User: The target is a histidine kinase from Bacillaceae, possibly a single domain of it: MQKTAENEQQLSTLIYISLENNIPQACIYGDKNQIIQVFINIMKNSIEAMPDGGTIHLRVWKENQTIHITISDTGIGISKERLQKIGEPFFTLKEKGMGLGLTTSTKIVQEHKGTIDIESEVGKGTTVHLTFPAYEKR

The starting minibinder is: MDDEIKKILEEMMEEAEDDIDKAKTALLMIAVLFIQVILFGDEDAKKEIKKFIKYLEKIKKKMKDDEFEIGIKDYKNN

Predicted complex (target, then binder):
């Protein structure tokens, strides 16, 4: 009766990744393990945001001695309300579970003199934009 | 590859319960290794990228045209 088959339209889960590096040499100064942890957290969130598939675009470029990285997904997106909470000073104290990785990631990026910015729209996807100072050896 | 990063990635692969989760994990690993090459000049990570690409292709052949298609659309490294 109420267990009539829901039409499962999971004919194909299409997750693709596009990797683009536009710099020949890029070095940042920092703790490699901490920085990679940031990218693990971001990539996990993007993949989980695409339960019905989608694409992740990872792009790297350098501009005015600043390394830029964007990770854009075509997932479900983040509401404006939730985005405001991410930016609040007490976000880490209120966002348990799902938000802990972003809080840790923000702290790591800031300790490396970088920035992390998130732009998102429900139904459109999320873009995380990271910057770091380029490491220049004399 | 750093032992700490390797341990995290191995634990994630062990936690993957089916071929879909394993494929998603392989994609994550490829992206993370790509970042290691670019930001830290880790040339050994290039070899690991090729390893996980082959692993991903193996999983894709197992799934074939049934329910899942997962992979790398573009790969550009200047």
């Amino acid at each position: 009766m109420q267990k009539t088959a829901e039409n499962e339209q999971q004919l194909s889960t299409l997750i693709y990744i596009s990797l683009e590096n536009n710099i020949p040499q890029a070095c940042i100064y920092g703790d490699k393990n901490q920085i990679i942890q940031v990218f693990i957290n971001i990539m996990k969130n993007s993949i989980e945001a695409m339960p019905d598939g989608g694409t992740i675009h990872l792009r790297v470029w350098k501009e005015n001695q600043t390394i830029h990285i964007t990770i854009s997904d075509t997932g479900i997106g983040i509401s404006k309300e939730r985005l405001q909470k991410i930016g609040e000073p007490f976000f880490t104290l209120k966002e348990k579970g799902m938000g802990l990785g972003l809080t840790t990631s923000t702290k790591i990026v800031q300790e490396h003199k970088g920035t992390i910015d998130i732009e998102s729209e429900v139904g459109k996807g999320t873009t995380v934009h990271l910057t770091f100072p380029a490491y220049e050896k004399r | 590859m750093d032992d700490e990063i390797k341990k995290i990635l191995e634990e994630m692969m062990e936690e993957a319960e089916d071929d879909i989760d394993k494929a998603k994990t392989a994609l994550l690993m490829i992206a993370v290794l790509f970042i290691q090459v670019i930001l830290f000049g880790d040339e050994d990570a290039k070899k690991e990228i090729k390893k996980f690409i082959k692993y991903l292709e193996k999983i894709k052949k197992k799934m074939k045209d049934d329910e899942f298609e997962i992979g790398i659309k573009d790969y550009k490294n200047n």

Where does it sit?

Model: All structures and outcomes here are computed predictions, not measurements. The binder's second helix lies on a hydrophobic surface formed by target helix residues, including Phe39, Ile40 and Met43, and strand residues, including Leu19, Ile28 and Leu58. Its first helix runs past target Asn33 and Lys44, and its tail pairs with the target's backbone.

User: Each mutant builds on the best design so far. Take binder glutamate 4 to isoleucine and leucine 9 to histidine, in the first helix. Glu4 hydrogen-bonds to target Asn33, and Leu9 grazes target Ile40. Summarise the binding consequence.

Model: Enhanced binding is predicted, and both replacements carry forward. Ile4 rests against target Asn33 and Gln37, while His9 makes no lasting contact. Nonpolar packing may suit position 4 better than a charge, though the two effects aren't separated.

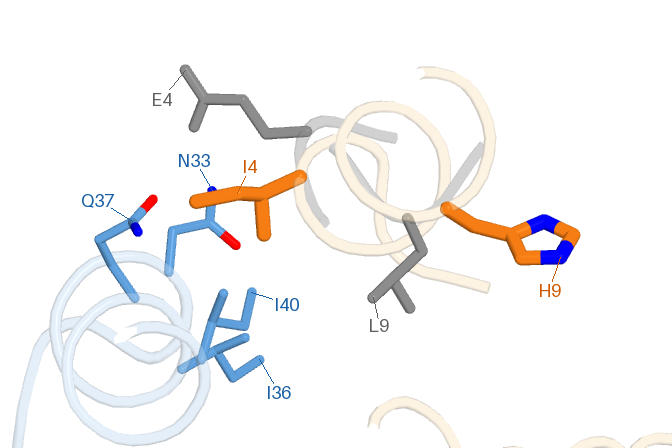
Glutamate 4 to isoleucine and leucine 9 to histidine (old side chains gray, new orange), with target Asn33, Ile36, Gln37 and Ile40 (blue). Only one of the repeated predictions is pictured each time, with dashes for its possible hydrogen bonds; the text counts only contacts that most of the models share.

User: Assume leucine 39 to lysine and phenylalanine 40 to tyrosine, in the second helix. Leu39 touches target Ile28, Phe39 and Ile69, with a backbone hydrogen bond to Ile28. Phe40 touches target Ile28, Lys32 and Ile35. Is binding predicted to drop?

Model: Yes, predicted to drop sharply. No reliable pose emerges, so the new contacts are unknown. Burying a charged lysine among hydrophobic residues is a likely cost.

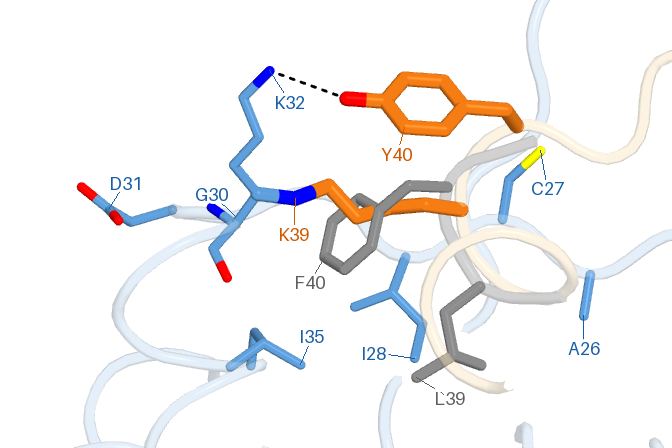
Leucine 39 to lysine and phenylalanine 40 to tyrosine, with target Ile28, Lys32 and Ile35.

User: Is binding enhanced by changing that same leucine 39 to isoleucine, with aspartate 66 to glycine? Asp66, in the third helix, has no stable target contact.

Model: No, predicted binding is diminished. Ile39 keeps only its packing against target Ile28, and Gly66 skims target Gln10 and Leu11. Branching nearer the backbone may shorten isoleucine's reach, and glycine may loosen its helix.

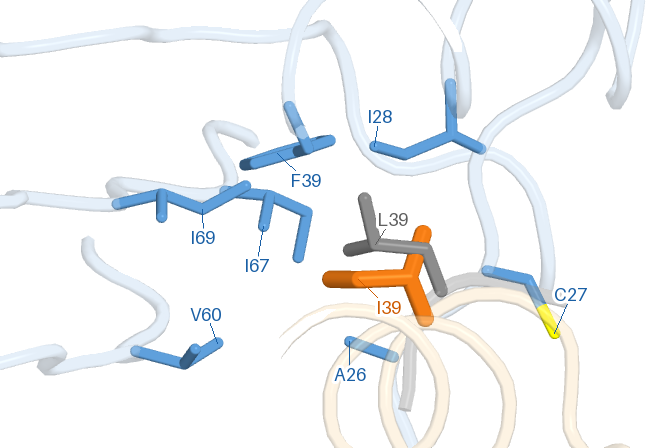
Leucine 39 to isoleucine, with target Ile28, Phe39 and Ile69.

User: Summarise the effect of isoleucine 35 to phenylalanine and phenylalanine 40 to tryptophan. Binder Ile35 meets target Phe39 and Leu58, and Phe40 meets target Ile28, Lys32 and Ile35.

Model: Reduced binding is predicted. Phe35 additionally reaches target Val60, Ile69 and Ile71, and Trp40 hydrogen-bonds to target Ile28's backbone. But binder Val32 loses packing, suggesting that the larger rings disturb the helix's fit.

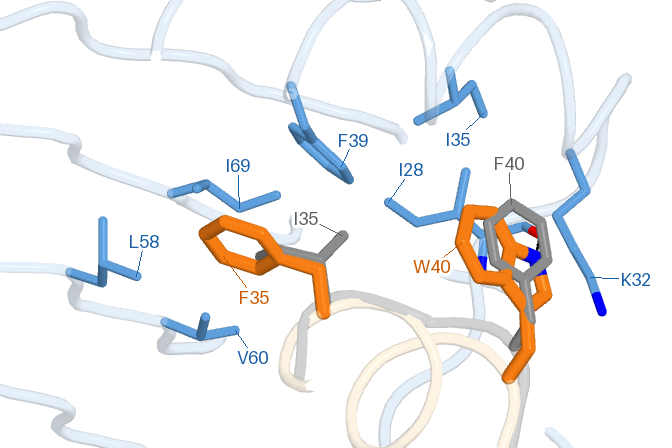
Isoleucine 35 to phenylalanine and phenylalanine 40 to tryptophan, with target Ile28, Lys32, Phe39 and Leu58.

User: Suppose isoleucine 38 to tyrosine and, in the tail, tyrosine 75 to valine. Ile38 contacts target Asn21 and Val60, and Tyr75 contacts target Leu19. Does predicted binding fall?

Model: Yes, it's predicted to fall. Tyr38 shifts to target Leu19 and Ile23, with a backbone hydrogen bond to Ala26, while Val75 touches target Leu19 and Glu20. The ring may not fit where isoleucine sits.

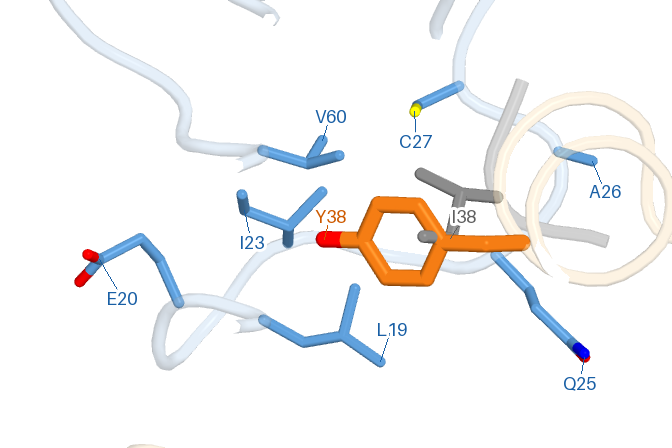
Isoleucine 38 to tyrosine, with target Leu19, Ile23, Ala26 and Val60.

User: Is binding enhanced by isoleucine 8 to threonine and leucine 27 to valine? Ile8 lies against target Ile40, and Leu27, in the second helix, against target Ile15 and Ile17.

Model: Yes, predicted binding is enhanced, making this mutant the best design so far. Both new residues keep those partners, while binder Ile4 gains target Ile36 and Ile40, and binder Met12 gains target Lys44. One or both smaller side chains may let the helices settle closer.

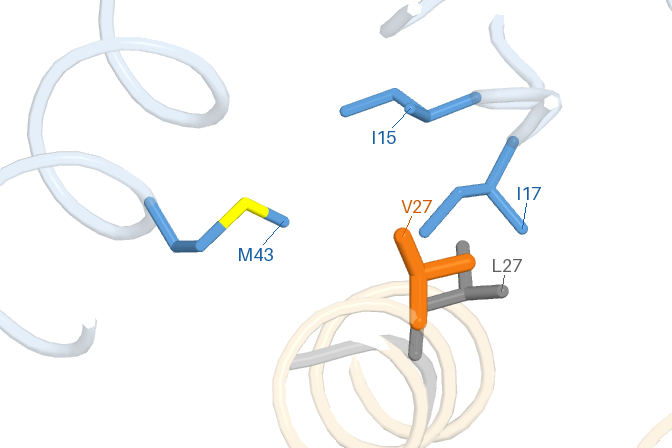
Leucine 27 to valine, with target Ile15, Ile17 and Met43.

User: What is the consequence of lysine 6 to arginine and leucine 28 to glutamate? Lys6 has no regular partner, while Leu28, in the second helix, touches target Met43, Lys44 and Ile47.

Model: Greatly reduced binding is predicted. Arg6 stays unengaged. Glu28 forms a salt bridge with target Lys44 but loses Ile47, and binder Ile4 and Thr8 leave target Ile40. The bridge probably cannot repay stripping water from a carboxylate on this hydrophobic surface.

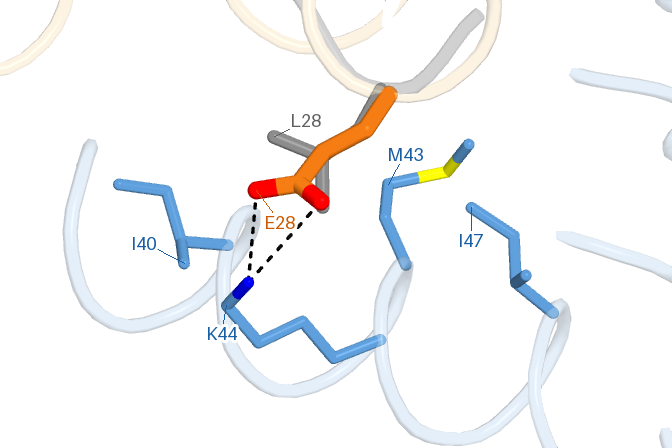
Leucine 28 to glutamate, with target Ile40, Met43, Lys44 and Ile47.

User: Assume isoleucine 30 to leucine and isoleucine 70 to leucine. The originals just brush target Leu19 and Tyr16, respectively. Is binding predicted to drop?

Model: No, it's predicted to stay about level, and neither replacement is kept. Leu30 grazes target Ile17 and Leu19, and Leu70 has no lasting contact. These peripheral positions seem to tolerate a similar side chain.

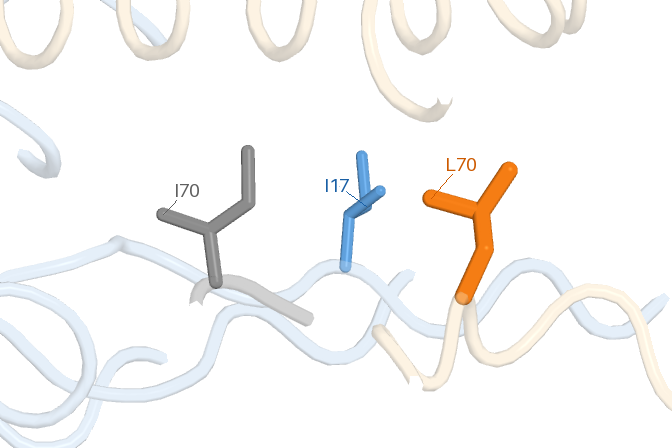
Isoleucine 70 to leucine, with target Ile17 and the old binder laid onto the new pose.

User: Do glutamine 36 to tyrosine and tyrosine 75 to phenylalanine enhance binding? Gln36, in the second helix, leans on target Lys32, and Tyr75 now only skims target Leu19.

Model: No, modelled binding is diminished. Tyr36 turns to target Ile36, and Phe75 grazes target Asn21 and Asn22. Binder Asp42 loses its salt bridge to target Lys32, and binder Leu39 its backbone hydrogen bond, so the ring at 36 may displace the helix's end.

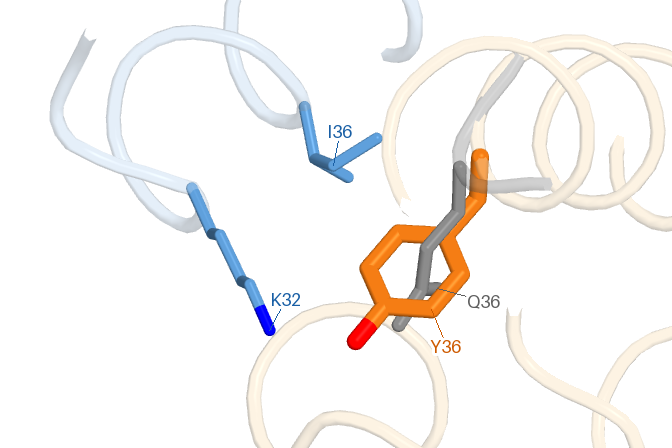
Glutamine 36 to tyrosine, with target Lys32 and Ile36.

User: Summarise methionine 12 to tyrosine with leucine 39 to tryptophan. Met12 touches target Lys44, and Leu39 sits among target Ile28, Phe39 and Ile69.

Model: Much weaker binding is predicted. Tyr12 retains target Lys44. Trp39 spreads to target Ala26, Ile35, Ile67 and Phe132 but loses the backbone hydrogen bond, and binder Leu28 and Phe40 lose packing. Tryptophan probably overfills the pocket.

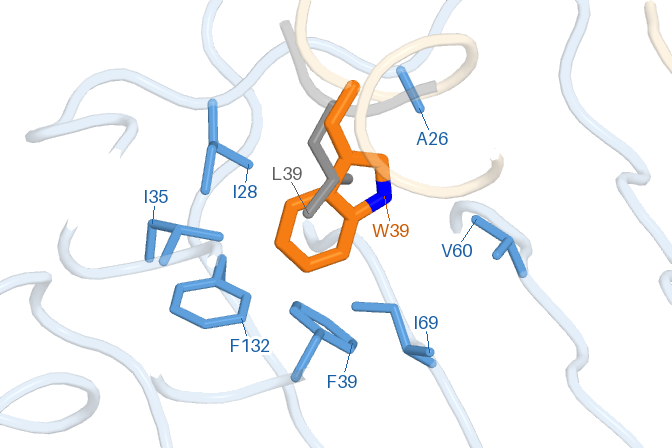
Leucine 39 to tryptophan, with target Ala26, Ile28, Phe39 and Phe132.

User: Suppose valine 32 to methionine and glutamine 36 to histidine. Val32 touches target Phe39 and Ile40, and Gln36 touches target Lys32. Is binding expected to drop?

Model: Yes, it's expected to drop steeply. Met32 adds target Met43, and His36 moves to target Ile36. As with tyrosine at 36, the binder's Asp42 salt bridge and Leu39 hydrogen bond disappear. That suggests rings fit poorly there, though methionine's length may contribute.

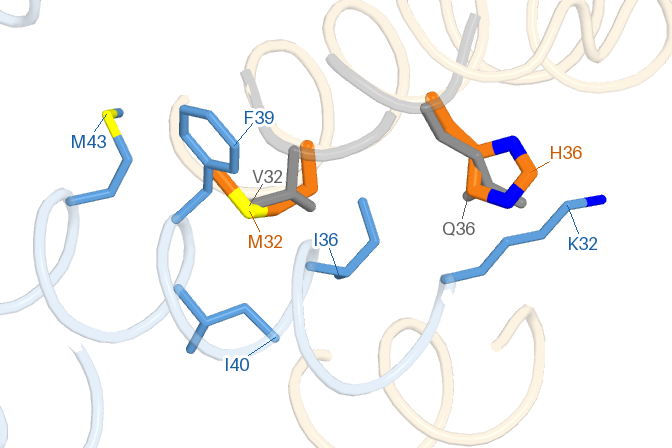
Valine 32 to methionine and glutamine 36 to histidine, with target Lys32, Ile36, Phe39 and Met43.

User: Is binding enhanced by isoleucine 35 to methionine and phenylalanine 40 to tyrosine? The isoleucine contacts target Phe39 and Leu58, the phenylalanine target Ile28, Lys32 and Ile35.

Model: No, predicted binding is diminished. Met35 trades target Leu58 for Met43, Val60 and Ile69, while Tyr40 keeps only target Lys32. Both sites may be too closely fitted for longer side chains.

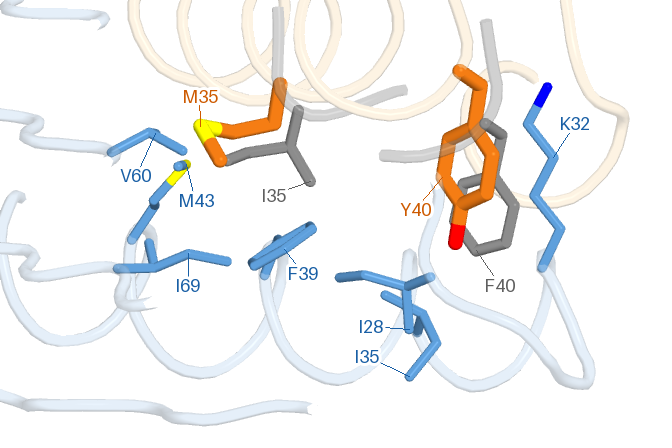
Isoleucine 35 to methionine and phenylalanine 40 to tyrosine, with target Ile28, Lys32, Phe39 and Met43.

User: Summarise aspartate 2 to asparagine with aspartate 66 to alanine. Asp2, in the opening loop, grazes target Lys32 and Asn33, and Asp66 has no stable partner.

Model: Essentially unaltered binding is predicted, so neither is kept. Asn2 hydrogen-bonds to target Asn33 and touches Ile36, while Ala66 stays unengaged. Binder Ile4 loses packing, perhaps cancelling the gain.

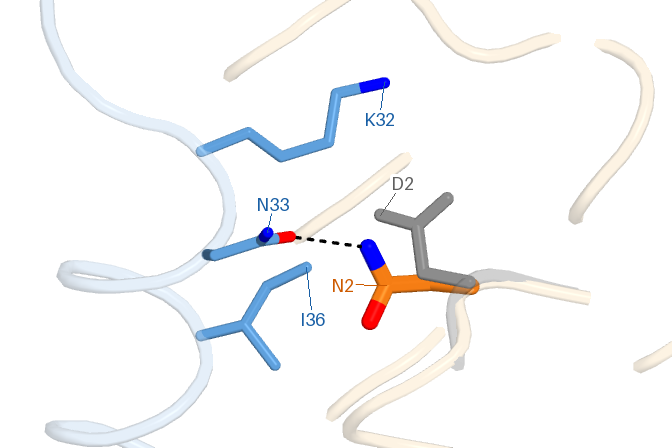
Aspartate 2 to asparagine, with target Lys32, Asn33 and Ile36.

User: Assume valine 32 to alanine and glutamate 67 to lysine. Val32 rests on target Phe39 and Ile40, and Glu67, in the tail, makes a backbone hydrogen bond to target Asn7. Does predicted binding drop?

Model: Yes, it's predicted to drop. Ala32 only skims target Ile36, Ile40 and Met43, and Lys67 loses the hydrogen bond, brushing target Leu11 and Ser12. Alanine probably leaves a gap, but either replacement could be responsible.

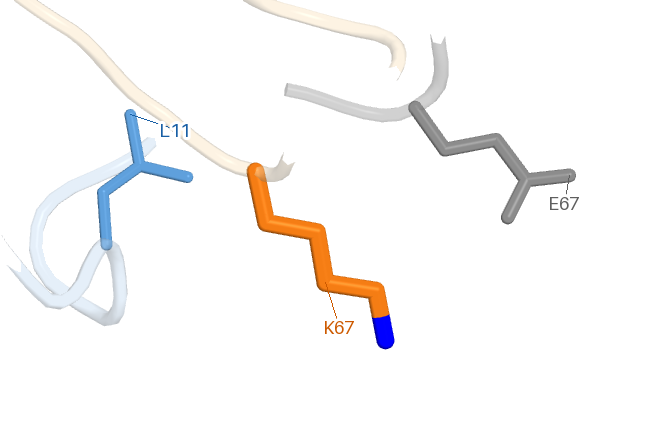
Glutamate 67 to lysine, with target Leu11 and the old binder laid onto the new pose.

User: Is binding enhanced by aspartate 66 to asparagine and tyrosine 75 to valine? Asp66 lacks a regular partner, and Tyr75 grazes target Leu19.

Model: No, computed binding is diminished. Asn66 meets target Leu11, Val75 brushes target Glu20 and Asn21, and binder Phe34 loses target Asn21. These contacts don't clearly explain the decline.

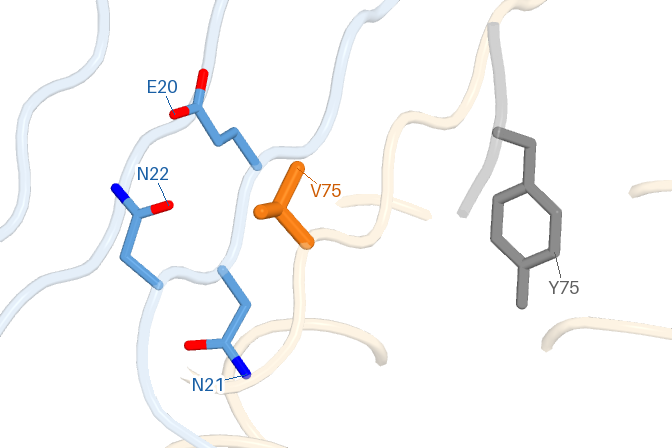
Tyrosine 75 to valine, with target Glu20, Asn21 and Asn22 and the old binder laid onto the new pose.

User: Summarise leucine 28 to phenylalanine with phenylalanine 68 to isoleucine. Leu28 touches target Met43, Lys44 and Ile47, and Phe68, in the tail, skims target Asn7.

Model: Reduced binding is predicted. Phe28 exchanges target Ile47 for Ile40, and Ile68 meets target Leu14. Binder Ile4, Thr8 and Met12 all lose contacts, so the new ring may crowd out the first helix.

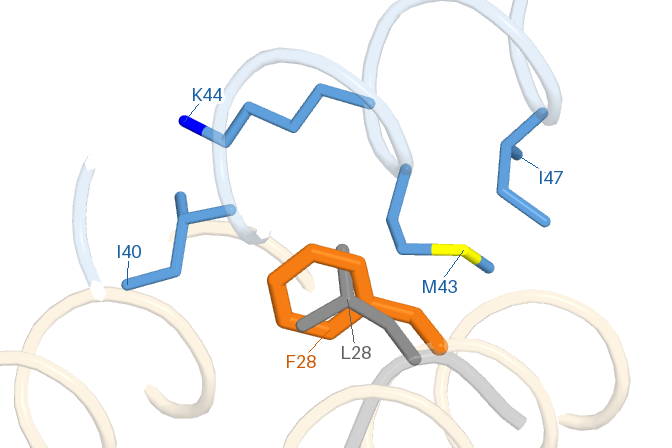
Leucine 28 to phenylalanine, with target Ile40, Met43, Lys44 and Ile47.

User: Suppose aspartate 2 to serine and threonine 8 to tyrosine. Asp2 brushes target Lys32 and Asn33, and Thr8 touches target Ile40. Is binding predicted to fall?

Model: Yes, predicted to fall. Ser2 grazes target Asn33. Tyr8 covers target Ile40 and Lys44, which binder Ile4 and Met12 respectively lose. Bulk at position 8 may displace its neighbours, consistent with their gains when threonine replaces isoleucine.

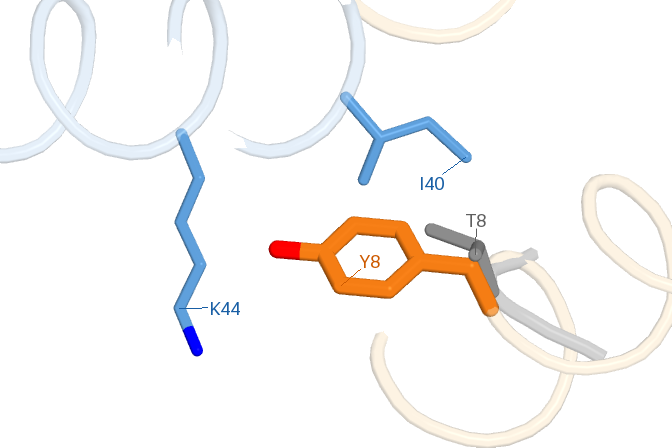
Threonine 8 to tyrosine, with target Ile40 and Lys44.

User: Which design is best overall?

Model: The mutant combining glutamate 4 to isoleucine, isoleucine 8 to threonine, leucine 9 to histidine and leucine 27 to valine. It is predicted to bind far better than the start, with a confidently modelled interface.

Its sequence is: MDDIIKKTHEEMMEEAEDDIDKAKTAVLMIAVLFIQVILFGDEDAKKEIKKFIKYLEKIKKKMKDDEFEIGIKDYKNN

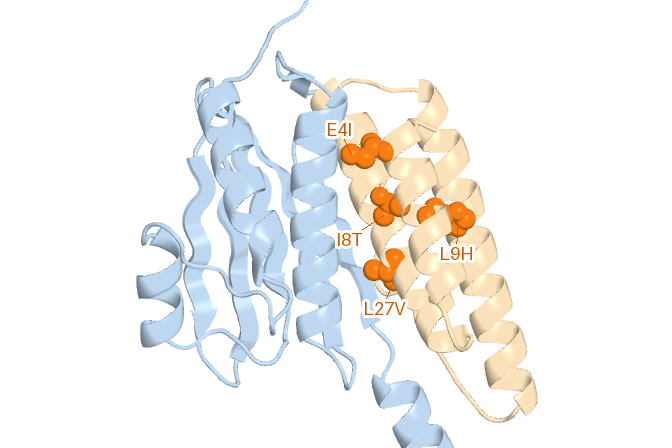
The final complex, with the target pale blue, the binder pale orange and side chains that differ from the start as orange spheres.

User: What does this target want from a binder?

Model: The predictions favor a closely fitted hydrophobic face on the second helix, although paired replacements leave individual preferences as inferences. Binder Leu28 suits target Met43 and Ile47, binder Val32 and Ile35 suit target Phe39, and binder Leu39 and Phe40 suit the pocket around target Ile28. Binder Phe34 and Ile38 cover the neighbouring strands, while binder Gln36 and Asp42 give target Lys32 polar and acidic partners.

Elsewhere on the binder, they favor a nonpolar residue at 4 and compact ones at 8 and 27. Most of the tail's starting contacts fade in the best design, yet every mutant replacing Tyr75 fares worse.

They disfavor charges at binder positions 28 and 39, rings at 8, 28, 35, 36, 38 and 39, enlarging Phe40 and resizing Val32. A side chain that reaches more of the target often does so at its neighbours' expense.